Mutating a nanobody against Haliotis glutaredoxin-3-like

Target, glutaredoxin-3-like from Haliotis: MAPGGLCGRTGSNSHRTGIIKAMFPRLKQLVKKATVMLFMKGQPDAPRCGFSKTTVAILGETGVKYDTFDILSDNEVRQGLKTFSNWPTYPQLYVNGELIGGLDIIKELKESGELESTLKGDN

Starting nanobody, numbered sequentially: EVQLVESGGGVVQPGGSLRLSCVASRIDISGRIMAWYRQTPGNQRDWLATIWSETNIRYADSVKGRFTVSRDNAKNTVYLQMNSLRPEDTALYYCRDFNQDYWGQGTLVTVSS

Here is the predicted structure of the unmutated complex.
Amino acid sequence: MAPGGLCGRTGSNSHRTGIIKAMFPRLKQLVKKATVMLFMKGQPDAPRCGFSKTTVAILGETGVKYDTFDILSDNEVRQGLKTFSNWPTYPQLYVNGELIGGLDIIKELKESGELESTLKGDN
Amino acid sequence: EVQLVESGGGVVQPGGSLRLSCVASRIDISGRIMAWYRQTPGNQRDWLATIWSETNIRYADSVKGRFTVSRDNAKNTVYLQMNSLRPEDTALYYCRDFNQDYWGQGTLVTVSS
């Protein structure tokens, strides 16, 4: 495994940049797969990260239906969404194909009483 | 280094208006999730508003209807228009880039008669 110090530096990075851009049509479809789409580590019944677990718990309290994608199952999606959305961390929550953010924003929306309306696409 | 610099704060009477600016450097705010917060001494920062796009903006109940967030991507600037100001709006106002978790240093708003 590569050490953490040199990942992503090579002459072949021009090919990786092209590969990531070629993924954008797929990523556009994935973020619109459901009205509320959560990209997380693991699955709702088996989250693999505390941030993902907390997010699932919060979304579950709303009763709003959502779908998920386990980014640990597909590294091209995992890396591609960071570039696609300019958002470096998971979970990532999308509503109607637009990034809402991660756990911090979800907590802010919950505390302000705006989370359910945001999930339904009301503005 | 990335900087967010707030300006436009000052002293205003109750019922008055101010417009705050947050100018970003070394990042492009286009497509970024930007927010405004405020803080009084001894308290946590209070969330006020987040802008995802010109058509997707959320406000805290305490400022809804009085404050308006906008952005000008050509000037790399986020604005907070504050109307009908009250003494309880007195605070240090911060902007935030959620994408990279950058914060400005704040601009002081004082509402007093």

All structures and binding effects here are computed estimates, and none has been tested by experiment.

1. Q: What happens with three nanobody mutations, R to H at position 32, Y to R at position 59 and Q to Y at position 100? R32 grazes target N86, Y59 grazes target E114, and Q100 grazes target N86 and P88.
A: Predicted affinity rises sharply, and this variant becomes the running best. H32 and Y100 both hydrogen-bond to target N86, and Y100 rests against target P88, probably securing that loop. Individual contributions cannot yet be separated.

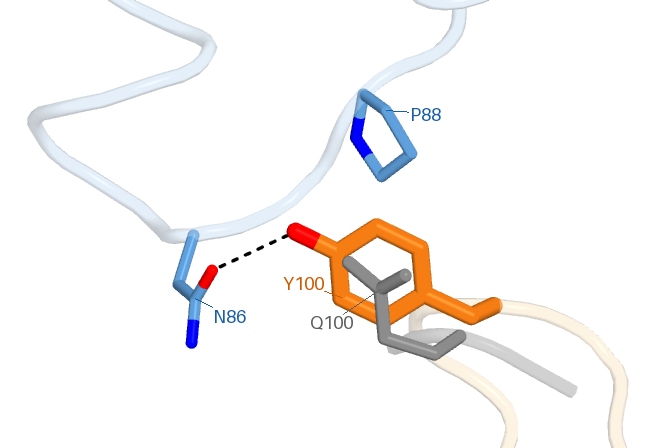
Q to Y at position 100, with the old side chain gray, the new one orange and target N86 and P88 blue. Only one of the repeated predictions is pictured each time, with dashes for its possible hydrogen bonds; the text goes by what most predictions agree on, which may be fewer bonds.

2. Q: What about I to L at position 33, R to K at position 96 and F to V at position 98? I33 and F98 both contact target W87 and I105, while R96 forms a salt bridge with target D104.
A: The calculation strongly disfavors this variant and yields no reliable pose. Charge and hydrophobic character are retained, suggesting that side-chain shape matters.

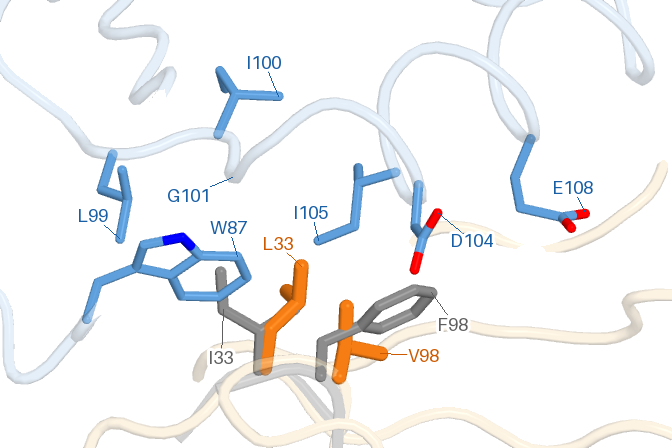
I to L at position 33 and F to V at position 98, overlaid on the earlier pose near target W87 and I105.

3. Q: Does reverting R to Y at position 59 matter? This CDR2 arginine only brushes target E114.
A: Predicted affinity is essentially unchanged, and the running best keeps R59. Tyrosine makes the same marginal contact, so the position seems to contribute little.

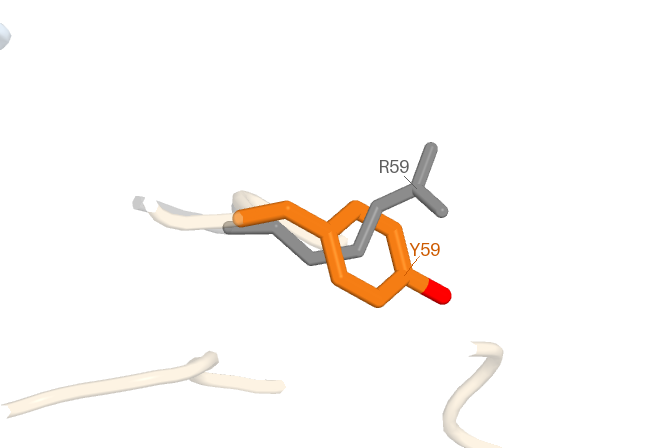
R to Y at position 59, with no target residue close enough to draw.

4. Q: How do I to S at position 33, R to N at position 58 and N to H at position 99 fare? I33 meets hydrophobic target residues, R58 bonds with target E114, S117, T118 and D122, and N99 hydrogen-bonds to target N86.
A: The variant is expected to be a much weaker binder. Its placement is uncertain, though lost hydrophobic packing and polar bonds could both contribute.

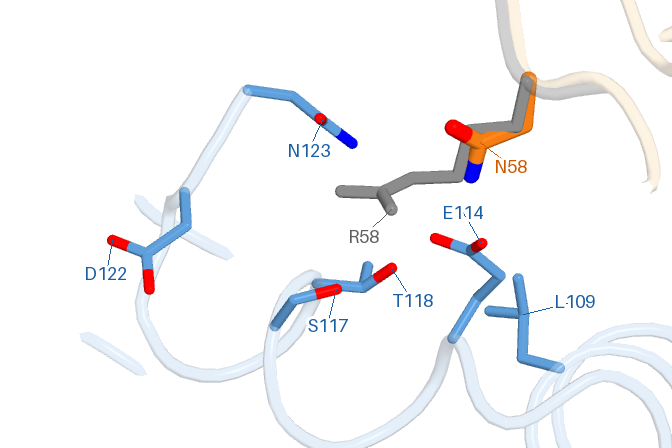
R to N at position 58, overlaid on the earlier pose near target E114, S117 and T118.

5. Q: What follows from F to W at position 98, Y to G at position 100 and D to Y at position 101, all in CDR3? F98 lies against target W87, D104 and I105, Y100 holds target N86 and P88, and D101 sits near target D104.
A: Predicted affinity falls steeply, and no dependable complex emerges. Tryptophan may crowd the interface, while glycine removes a contacting ring and may loosen the loop.

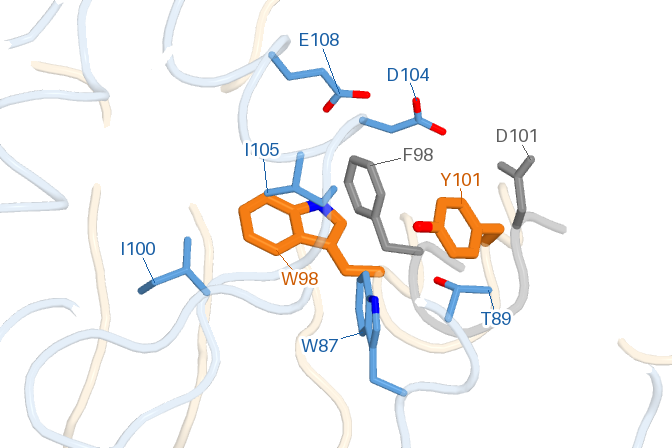
F to W at position 98 and D to Y at position 101, near target W87, D104 and I105.

6. Q: And D to Y at position 101 alone? D101 places a negative charge near the target's equally negative D104.
A: This variant is predicted to bind worse. Y101 only skims target G4, T89 and D104, while binder R96 and F98 gain contacts with target E108. The contacts do not explain the loss.

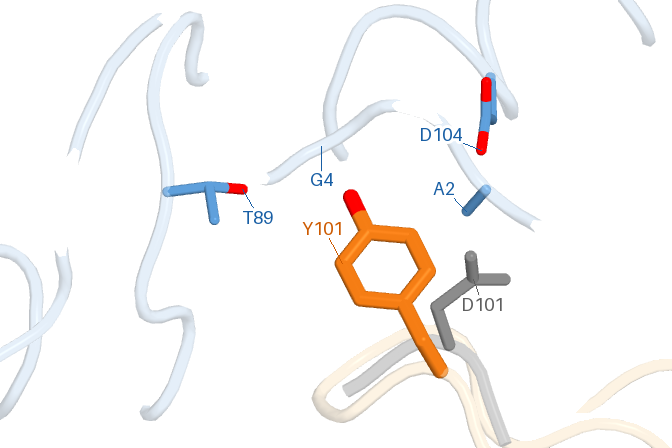
D to Y at position 101, near target G4, T89 and D104.

7. Q: What does H to F at position 32 do? In CDR1, H32 hydrogen-bonds to target N86.
A: Predicted affinity holds about level, so H32 stays. F32 and binder Y100 both pack against target N86, perhaps offsetting the missing hydrogen bond.

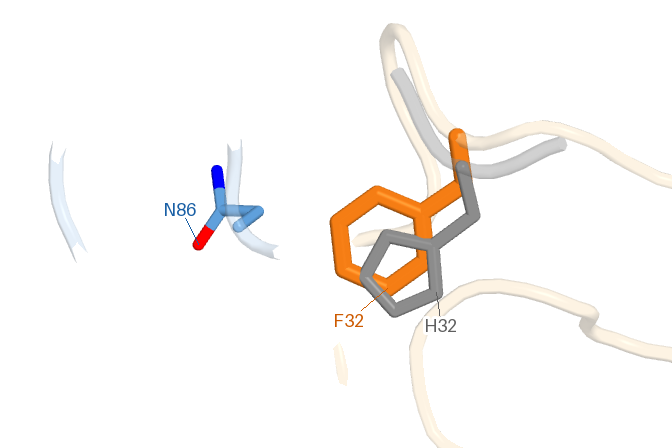
H to F at position 32, beside target N86.

8. Q: How does N to S at position 99 fare? N99 hydrogen-bonds to the backbone of target N86 and leans on target W87.
A: It is heavily disfavored by the calculation, with no trustworthy pose. Serine is also polar, but may be too short to make both contacts.

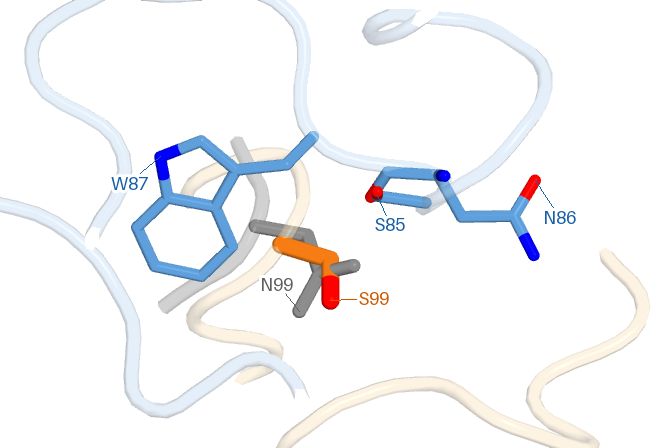
N to S at position 99, near target S85, N86 and W87.

9. Q: What about W to E at position 52? This CDR2 tryptophan covers target I100 and I105 and hydrogen-bonds to the backbone of the former.
A: Much weaker binding is predicted, and the binding geometry is unresolved. A charged carboxylate is probably a poor partner for two hydrophobic isoleucines.

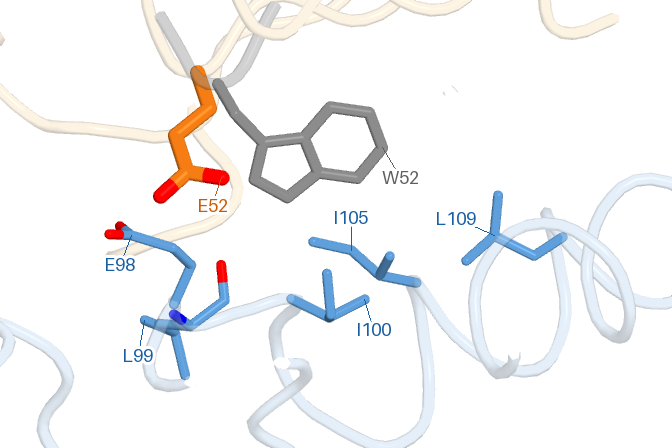
W to E at position 52, overlaid on the earlier pose near target I100 and I105.

10. Q: What comes of I to M at position 33? From CDR1, I33 nestles against target W87, L99 and I105.
A: Predicted affinity falls a long way, leaving no credible pose. Methionine is hydrophobic too, so this patch may need the compact, branched shape of isoleucine.

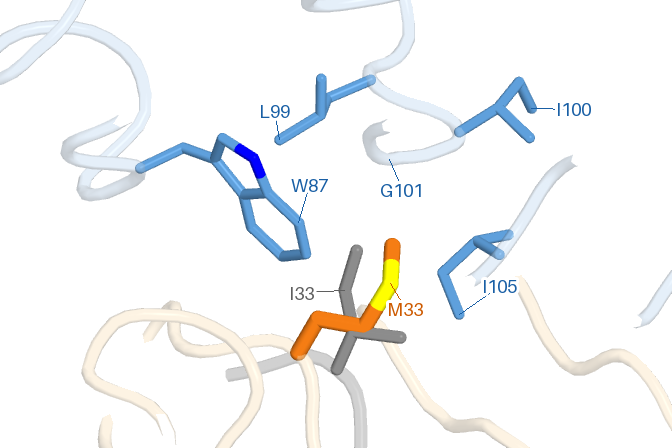
I to M at position 33, near target W87, L99 and I105.

11. Q: What is the effect of reverting Y to Q at position 100? Y100 hydrogen-bonds to target N86 and lies against target P88.
A: The variant is expected to be a weaker binder. Glutamine keeps only a glancing contact with target N86, suggesting that tyrosine's bonding and packing supplied part of the first variant's gain.

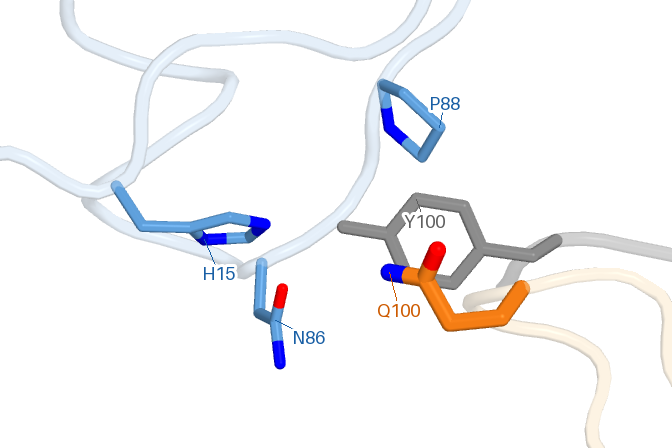
Y to Q at position 100, near target N86 and P88.

12. Q: How do W to R at position 52, N to T at position 99 and Y to N at position 100 combine? W52 contacts target I100 and I105, while N99 and Y100 engage the target loop from N86 to P88.
A: Together they are strongly disfavored by the calculation. No pose can be trusted, but removing two aromatic side chains plausibly costs packing at both sites.

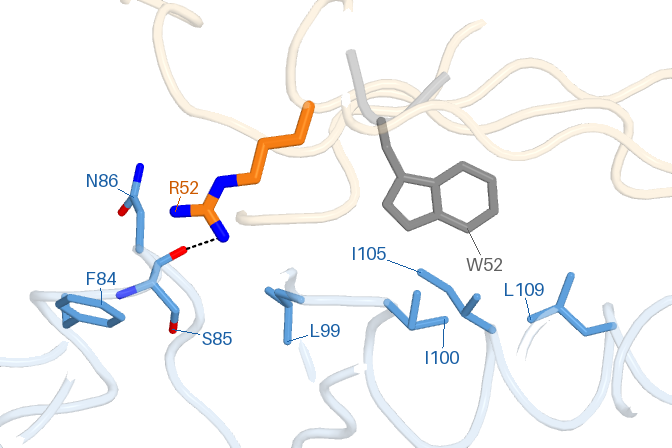
W to R at position 52, near target L99, I100 and I105.

13. Q: What about I to Y at position 33, R to N at position 96 and D to G at position 101? I33 touches target W87, L99 and I105, R96 pairs with target D104, and D101 lies near that same aspartate.
A: This variant is predicted to bind far worse and cannot be placed reliably. Tyrosine may be too bulky, and neutral asparagine cannot form the salt bridge.

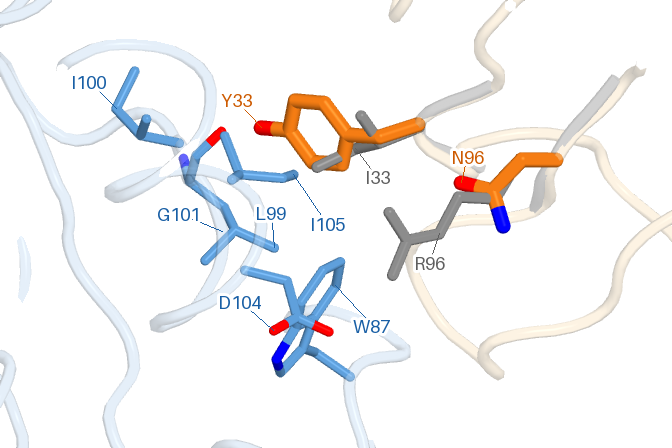
I to Y at position 33 and R to N at position 96, overlaid on the earlier pose near target W87 and D104.

14. Q: What does I to T at position 33 do? The isoleucine sits against target W87, L99 and I105.
A: Predicted affinity falls sharply, and the pose is uncertain. Threonine keeps the branching but is smaller and polar, which probably suits this hydrophobic patch poorly.

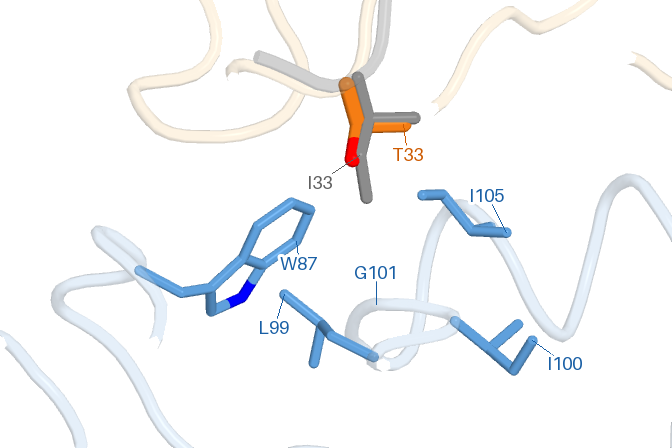
I to T at position 33, near target W87, L99 and I105.

15. Q: How does F to H at position 98 fare? F98 presses against target W87, D104 and I105.
A: It is strongly favored by the calculation and joins the running best. H98 retains packing with target W87 and I105, binder R58 gains packing with target S117, and binder H32 loses its hydrogen bond. A smaller, more polar ring may suit the acidic surroundings, though the contacts do not clearly explain so large a gain.

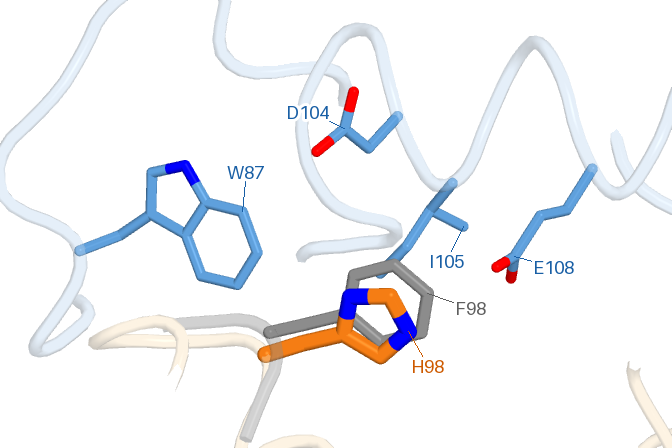
F to H at position 98, near target W87, D104, I105 and E108.

16. Q: What follows from H to R at position 32, R to Y at position 59 and N to Q at position 99? H32 now just brushes target N86, R59 skims target E114, and N99 engages target N86 and W87.
A: A much weaker binder is expected. Q99 still meets target W87 but lacks the hydrogen bond to the target's N86 backbone, a loss that may outweigh contacts gained elsewhere.

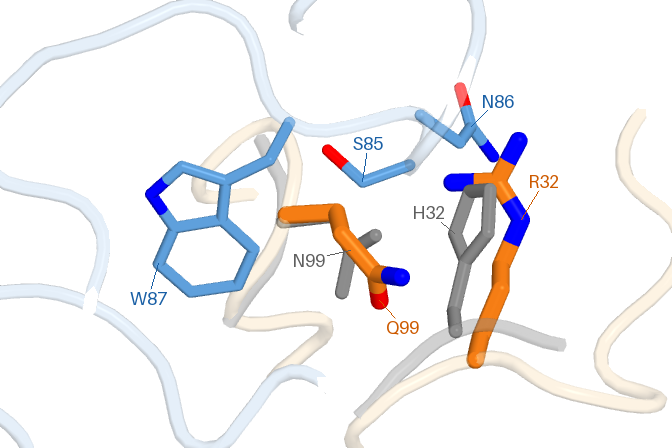
N to Q at position 99 and H to R at position 32, near target N86 and W87.

17. Q: What about I to P at position 33? I33 still contacts target W87, L99 and I105.
A: The variant is predicted to bind far worse, with no convincing pose. Proline may distort the backbone and, like the other replacements, fail to reproduce isoleucine's fit.

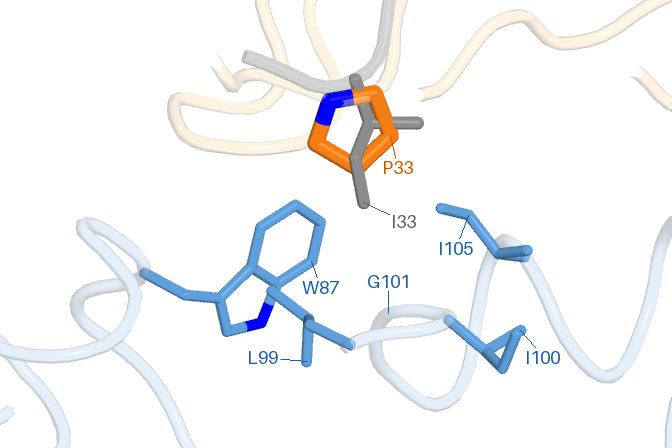
I to P at position 33, near target W87, L99 and I105.

18. Q: What does N to Q at position 99 do alone? N99 bonds to the target's N86 backbone and rests on target W87.
A: Predicted affinity falls. Q99 keeps both contacts here, but binder R58 loses its packing with target S117. Since serine also fares poorly, asparagine's length may fit best. The larger drop in variant 16 suggests that its other mutations added a cost.

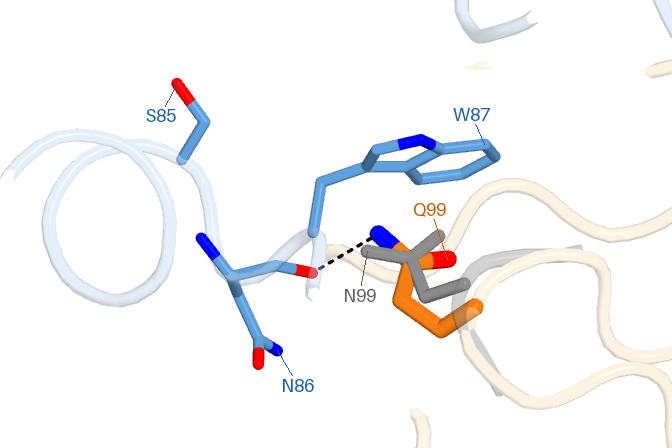
N to Q at position 99, near target S85, N86 and W87.

19. Q: What comes of W to S at position 52? W52 covers target I100 and hydrogen-bonds to its backbone.
A: The calculation strongly disfavors it. S52 merely grazes target L99, and binder R58 loses its salt bridge to target E114 and hydrogen bond to target S117. Tryptophan may therefore also help position the rest of CDR2.

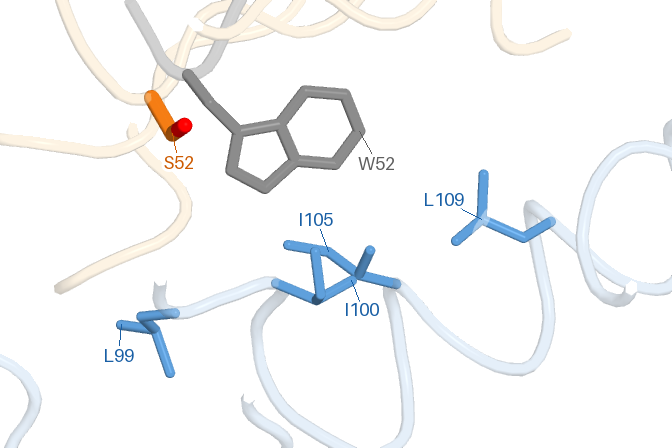
W to S at position 52, near target L99, I100 and I105.

The overall best is variant 15, predicted to bind far better than the start, with a moderately confident modeled interface. It carries R to H at position 32, Y to R at position 59, F to H at position 98 and Q to Y at position 100.

Final nanobody: EVQLVESGGGVVQPGGSLRLSCVASRIDISGHIMAWYRQTPGNQRDWLATIWSETNIRRADSVKGRFTVSRDNAKNTVYLQMNSLRPEDTALYYCRDHNYDYWGQGTLVTVSS

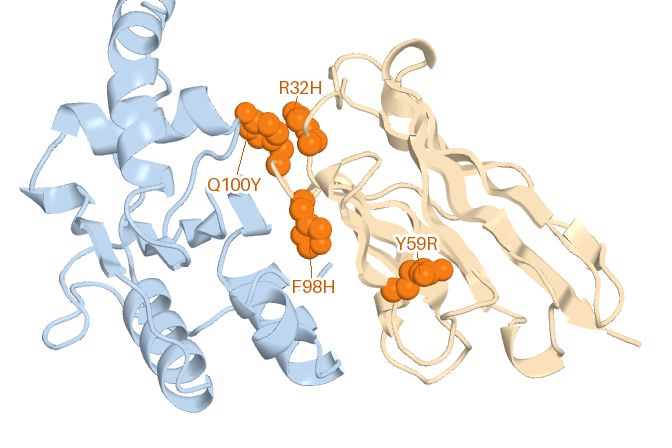
The final complex, with the target pale blue, the binder pale orange and mutated side chains as orange spheres.

The predictions favor a binder with isoleucine at position 33 against target W87, L99 and I105, and tryptophan at 52 over target I100. In CDR3 they favor histidine at 98, asparagine at 99 for the target's N86 backbone, and tyrosine at 100 for target N86 and P88. Binder R58 and R96 form salt bridges with the target's acidic helices, although neither was mutated alone. Binder positions 32 and 59 appear more tolerant.

The calculations argue against replacing binder I33, W52 or N99, even conservatively where that was tried, and against assuming that a like-charge neighbor such as binder D101 needs removing.